User: Which surface of the target, a putative quinol monooxygenase from Actinomycetes, does this nanobody cover?

Target: MLTAILDLSLRPDDLEASLATLREILVDTRAFPGCAGVEVLVDTTDPTHVVVFERWDSDEADAAYRAWRAGEGASGLGDLLAAPPTLTRFHTVD

Starting nanobody: QVQLQESGGGLVQAGGSLRLSCAASGITVSRSVVAWYRQTPGKQRERIAIIFTSGSTNYVDSVKGRFTISRDDAKNTMYLQMNSLIPEDTAVYYCNLGTASLEGTEEFWGRGTQVTVSS

Expert: It covers parts of the helices and their adjoining loops, including acidic E24 and D28, basic R23, and nonpolar V27, A31, F32 and W68. All structures and binding outcomes here are computed, not measured. Numbering runs sequentially along each chain, without an antibody scheme. Substitutions are always in the nanobody, and each variant is compared with its parent sequence, the best design so far.

User: In CDR2, T53 rests against target D28 and hydrogen-bonds to it through both backbone and side chain. What does T53K do to binding strength?

Expert: Predicted strength falls sharply, and no reliable pose emerges. Although lysine complements aspartate's charge, it is probably too long to replace threonine's close fit.

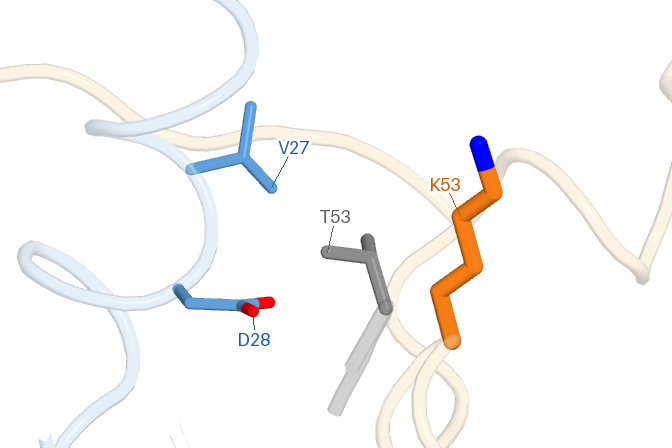
T53K is overlaid on the parent's pose near target V27 and D28, with the old side chain gray, the new one orange and target residues blue. The close-ups each come from a single predicted structure, whose polar contacts are dashed; a bond that most other predictions lack is treated as absent in the text.

User: Would you keep T53S+L102I or drop it? Besides T53's hold on D28, this involves CDR3's L102, which lies against target R23.

Expert: Drop it; predicted binding suffers badly. S53 retains the hydrogen bonds but loses the packing, while I102 only grazes R23. Either loss could be responsible.

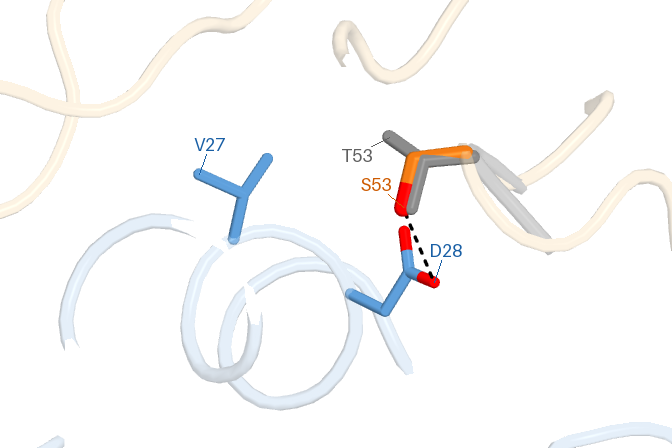
T53S is shown with target V27 and D28.

User: S54's backbone hydrogen-bonds to target D28, and G104 brushes target R30. How does S54Y+G104S affect recognition?

Expert: Modelled recognition suffers greatly, with no dependable pose. Tyrosine may crowd the interface, or losing glycine may strain CDR3.

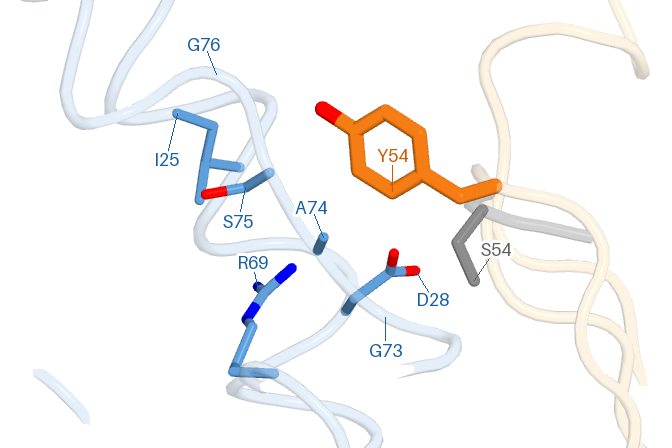
S54Y is shown with target residues including D28, R69 and G73.

User: I50 skims target A31, while F52 nestles against target D28, A31, F32 and W68. Does I50V+F52Y bind less or more avidly?

Expert: Far less avidly, by prediction, and its placement is uncertain. Tyrosine's hydroxyl may suit this largely nonpolar patch poorly, though the shorter valine could also matter.

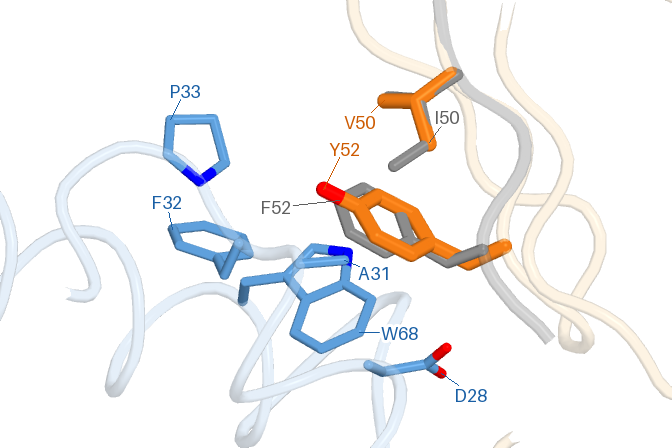
I50V+F52Y is overlaid on the parent's pose near target D28, A31, F32 and W68.

User: Is T53S alone, at the threonine gripping target D28, an improvement?

Expert: No, it is a large predicted step backward. The hydrogen bonds survive, but the packing against D28 disappears. Serine lacks only threonine's methyl group, so that methyl probably supplies an important snug fit.

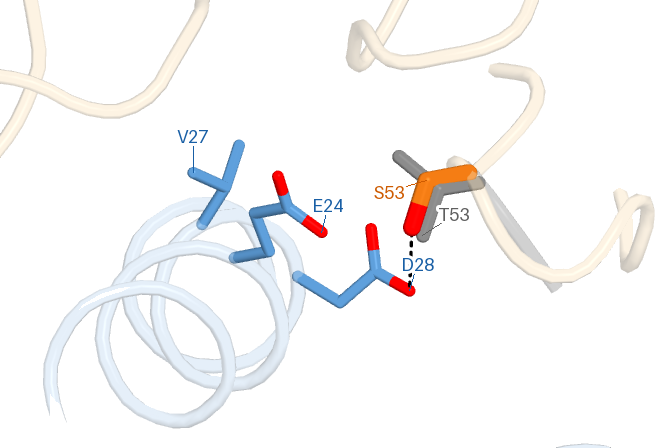
T53S is shown with target E24, V27 and D28.

User: What is the impact of S54N+S101Q? S54 has its backbone bond to target D28, and S101 just reaches target R23.

Expert: Computed binding strength drops steeply. N54 meets target W68 and hydrogen-bonds to the backbone of target E72, but gives up D28; Q101 remains marginal. The new contacts may be a poor trade, although neither substitution is isolated.

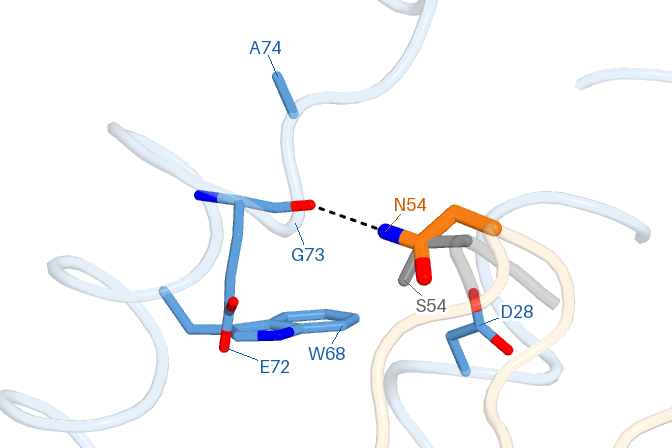
S54N is shown with target D28, W68 and E72.

User: S54D+G98I replaces that same serine and a CDR3 glycine grazing target V27. Keep or drop?

Expert: Drop it; predicted binding is much worse, with no trustworthy pose. Aspartate near the target's acidic D28 and E72 could be repelled, and isoleucine may not fit where glycine sits.

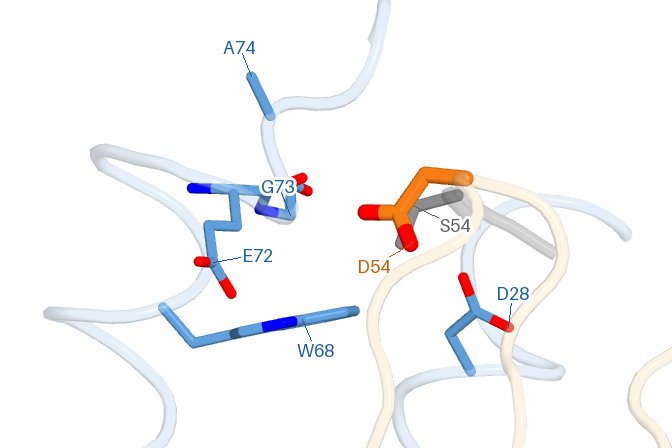
S54D is overlaid on the parent's pose near target D28, W68 and E72.

User: S56 leans on target W68 and hydrogen-bonds to it, while T105 lightly touches target V27 and R30. How is recognition with S56E+T105F?

Expert: It is expected to suffer heavily. E56 keeps the W68 bond but presses against target E72, bringing negative charges together. F105 settles against V27 and R30, and T53 gains contact with V27, but L102 loses its packing against R23. Repulsion and that loss plausibly outweigh the gains.

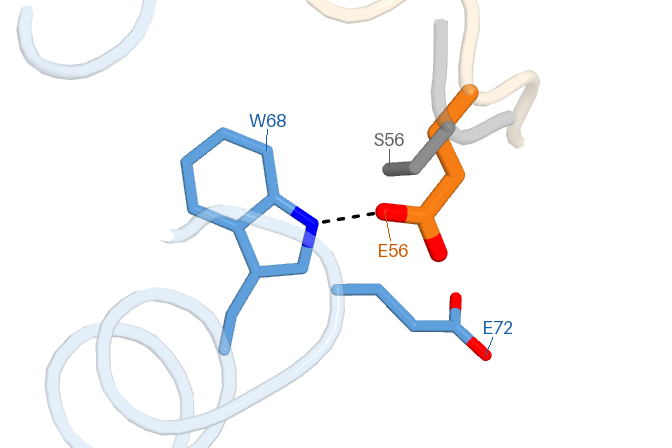
S56E is shown with target W68 and E72.

User: G98 makes only glancing contact with target V27. Does G98F bind less or more avidly than the parent sequence?

Expert: Much less avidly in the prediction, which finds no convincing pose. The position may lack room for a ring, or the loop may need glycine's flexibility.

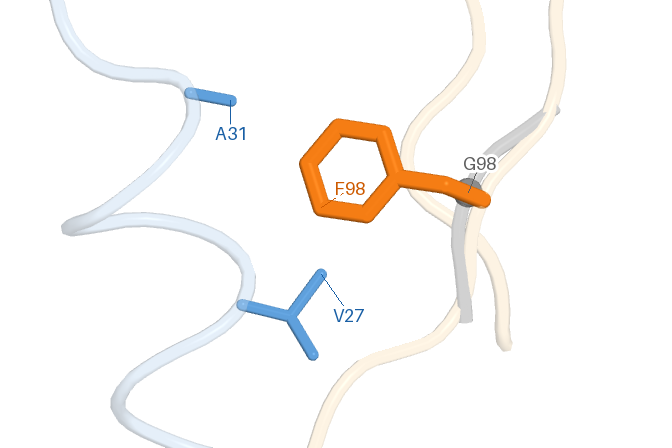
G98F is overlaid on the parent's pose near target V27 and A31.

User: Is S56V+G98Q an improvement? It replaces the serine bonded to target W68 and the glycine beside target V27.

Expert: No, the model puts it far behind. V56 contacts target W68 and E72 but has no hydroxyl for hydrogen bonding. Q98 merely brushes V27 and A31, and L102 loosens from R23. Both the missing bond and a disturbed CDR3 may contribute.

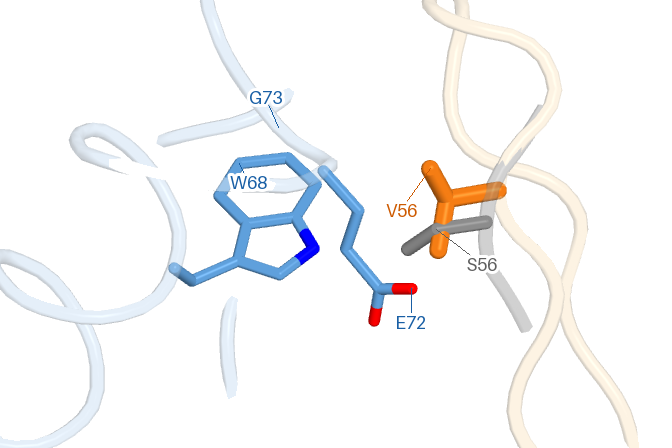
S56V is shown with target W68, E72 and G73.

User: What does S54V+T57I do to binding strength? S54 bonds to target D28 through its backbone, and T57 has no consistent target contact.

Expert: Predicted strength increases, so this becomes the parent sequence. V54 preserves the D28 bond and adds packing against target W68 and G73, while I57 still makes no lasting contact. A compact nonpolar group filling spare space is a plausible reason, but the two substitutions are not separated.

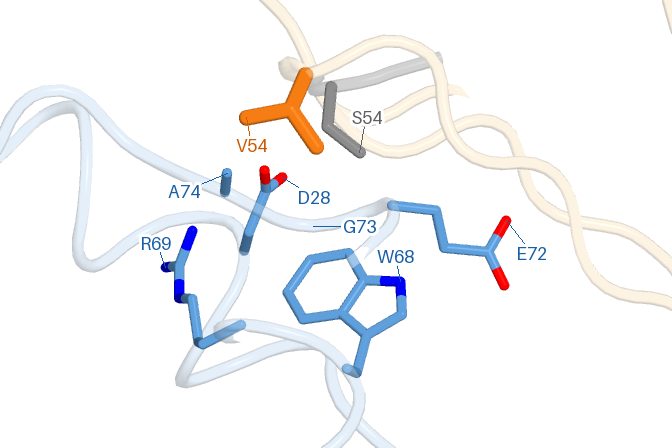
S54V is shown with target D28, W68 and G73.

User: With V54 now touching target D28, W68 and G73, would you keep V54L?

Expert: Drop it; computed binding suffers. Leucine retains G73 but loses both W68 and the backbone bond to D28. Its extra length probably displaces the loop, so shape seems to matter as well as hydrophobicity.

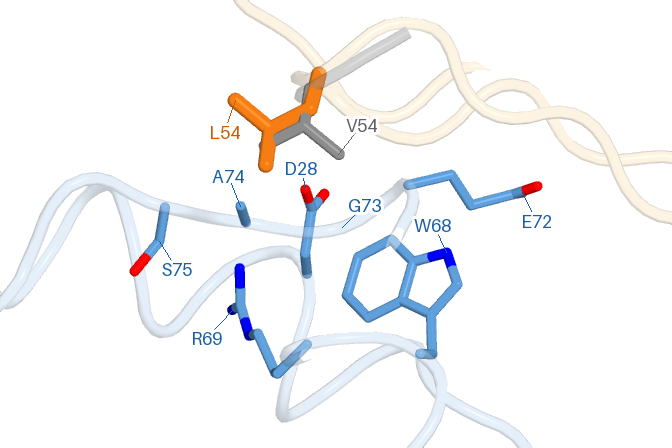
V54L is shown with target D28, W68 and G73.

User: How does G104S alone, at the glycine skimming target R30, affect recognition?

Expert: Predicted recognition suffers severely. The pose moves, S104 grazes target R23 instead, and L102 no longer sits against R23. Glycine may allow a backbone shape that holds L102 in place.

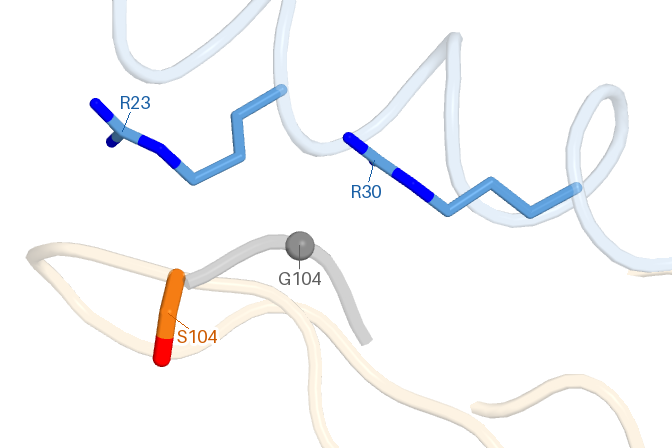
G104S is shown with target R23 and R30.

User: CDR1's R31 forms a salt bridge with target E24, and F52 contacts target D28, A31, F32 and W68. Is R31F+F52Y less or more avid?

Expert: Far less avid, as modelled, with no reliable placement. Phenylalanine cannot form the salt bridge, and tyrosine adds a potentially awkward hydroxyl; their shares are unknown.

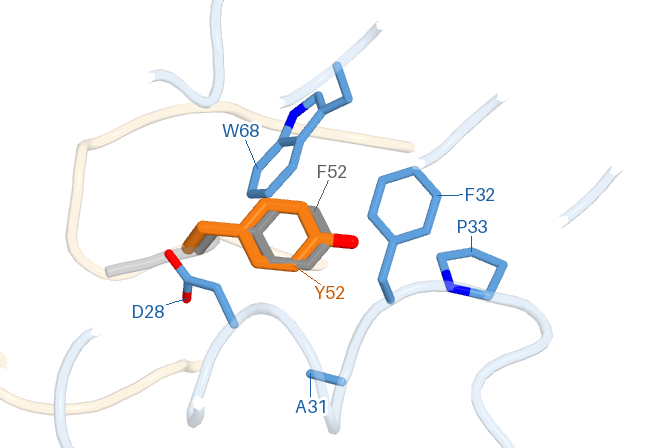
F52Y is overlaid on the parent's pose near target D28, A31, F32 and W68.

User: Is F52Y+S56L an improvement? F52 has those same partners, and in this parent sequence S56 touches and hydrogen-bonds to target W68 and E72.

Expert: No, it is a major predicted setback. Y52 loses F32, and L56 keeps the packing without the hydrogen bonds. V54 also slips from G73, and L102 from R23. Together, the larger side chains may unseat the nanobody.

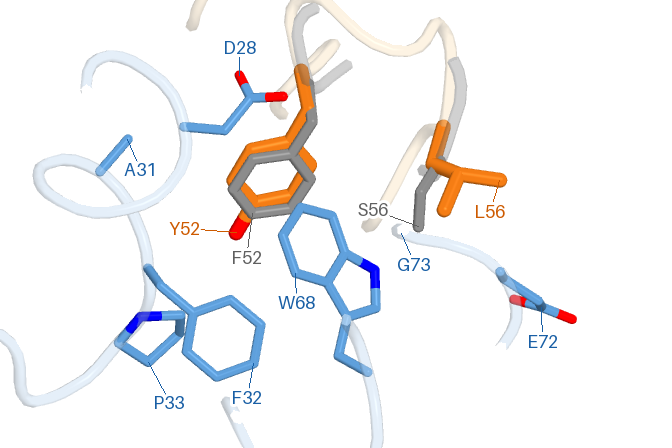
F52Y+S56L is shown with target F32, W68 and E72.

User: What is the impact of G104W, given glycine's faint contact with target R30?

Expert: Expected binding strength decreases greatly. Despite its size, tryptophan hardly reaches R30, and L102 again loses its packing against R23. Small and large replacements share that loss, suggesting the loop depends on glycine itself.

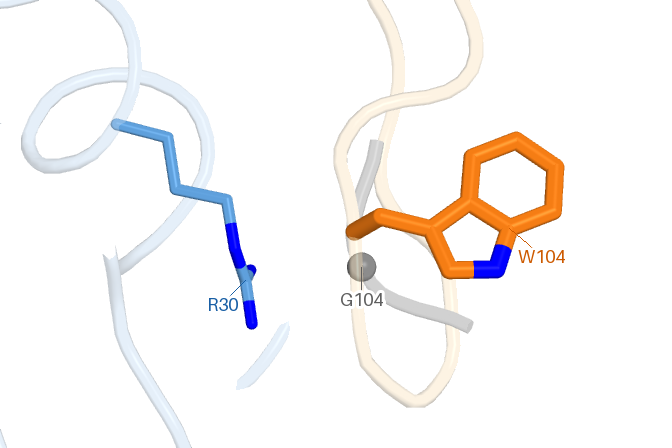
G104W is shown with target R30.

User: N58, in CDR2, has no stable contact with the target. Would you keep N58F or drop it?

Expert: Keep it; predicted binding improves. F58 lies against target F32, P33 and W68. Aromatic rings pair well with proline and other aromatics, so it probably extends the nonpolar contact around F52.

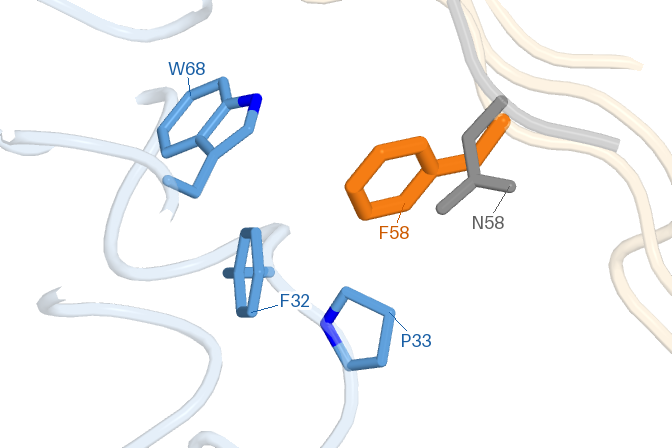
N58F is shown with target F32, P33 and W68.

User: Which design comes out best overall?

Expert: S54V+T57I+N58F, which has a confidently modelled interface and is predicted to bind far better than the starting nanobody.

Final sequence: QVQLQESGGGLVQAGGSLRLSCAASGITVSRSVVAWYRQTPGKQRERIAIIFTVGSIFYVDSVKGRFTISRDDAKNTMYLQMNSLIPEDTAVYYCNLGTASLEGTEEFWGRGTQVTVSS

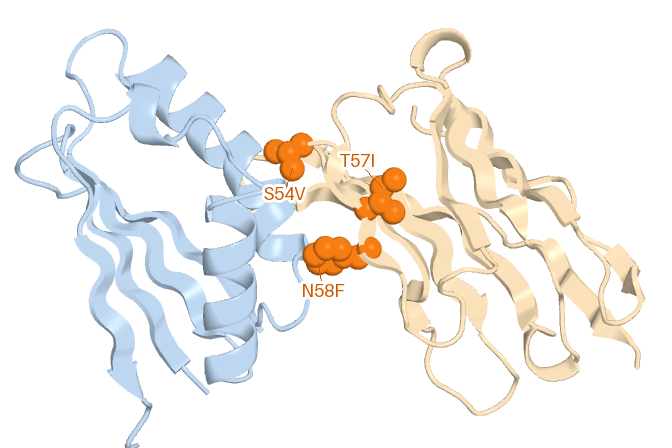
The final complex shows the target in pale blue, the nanobody in pale orange and side chains differing from the start as orange spheres.

User: What does this target want from a binder?

Expert: The predictions favor a closely fitted CDR2. Target D28 is met by threonine at nanobody position 53, with both its hydroxyl and methyl, and by the backbone of a compact valine at 54. Phenylalanines at 52 and 58 cover the nonpolar patch around target F32 and W68, while a small hydroxyl-bearing residue at 56 bonds to target W68 and E72. I57 is carried along without a demonstrated role.

Around that core, the modelled interface pairs nanobody R31 with target E24, V33 with target V27, D28 and A31, and framework R47 with the backbone of target A31. In CDR3, A100 and L102 rest against target R23, and glycines are favored at 98 and 104.

The predictions argue against replacing those glycines, shortening or lengthening T53, or putting leucine at 54. They also caution against tyrosine at 52 and acidic side chains at 54 or 56, although those appear only alongside other substitutions. Added nonpolar contact is favored where it leaves the existing hydrogen bonds and packing intact.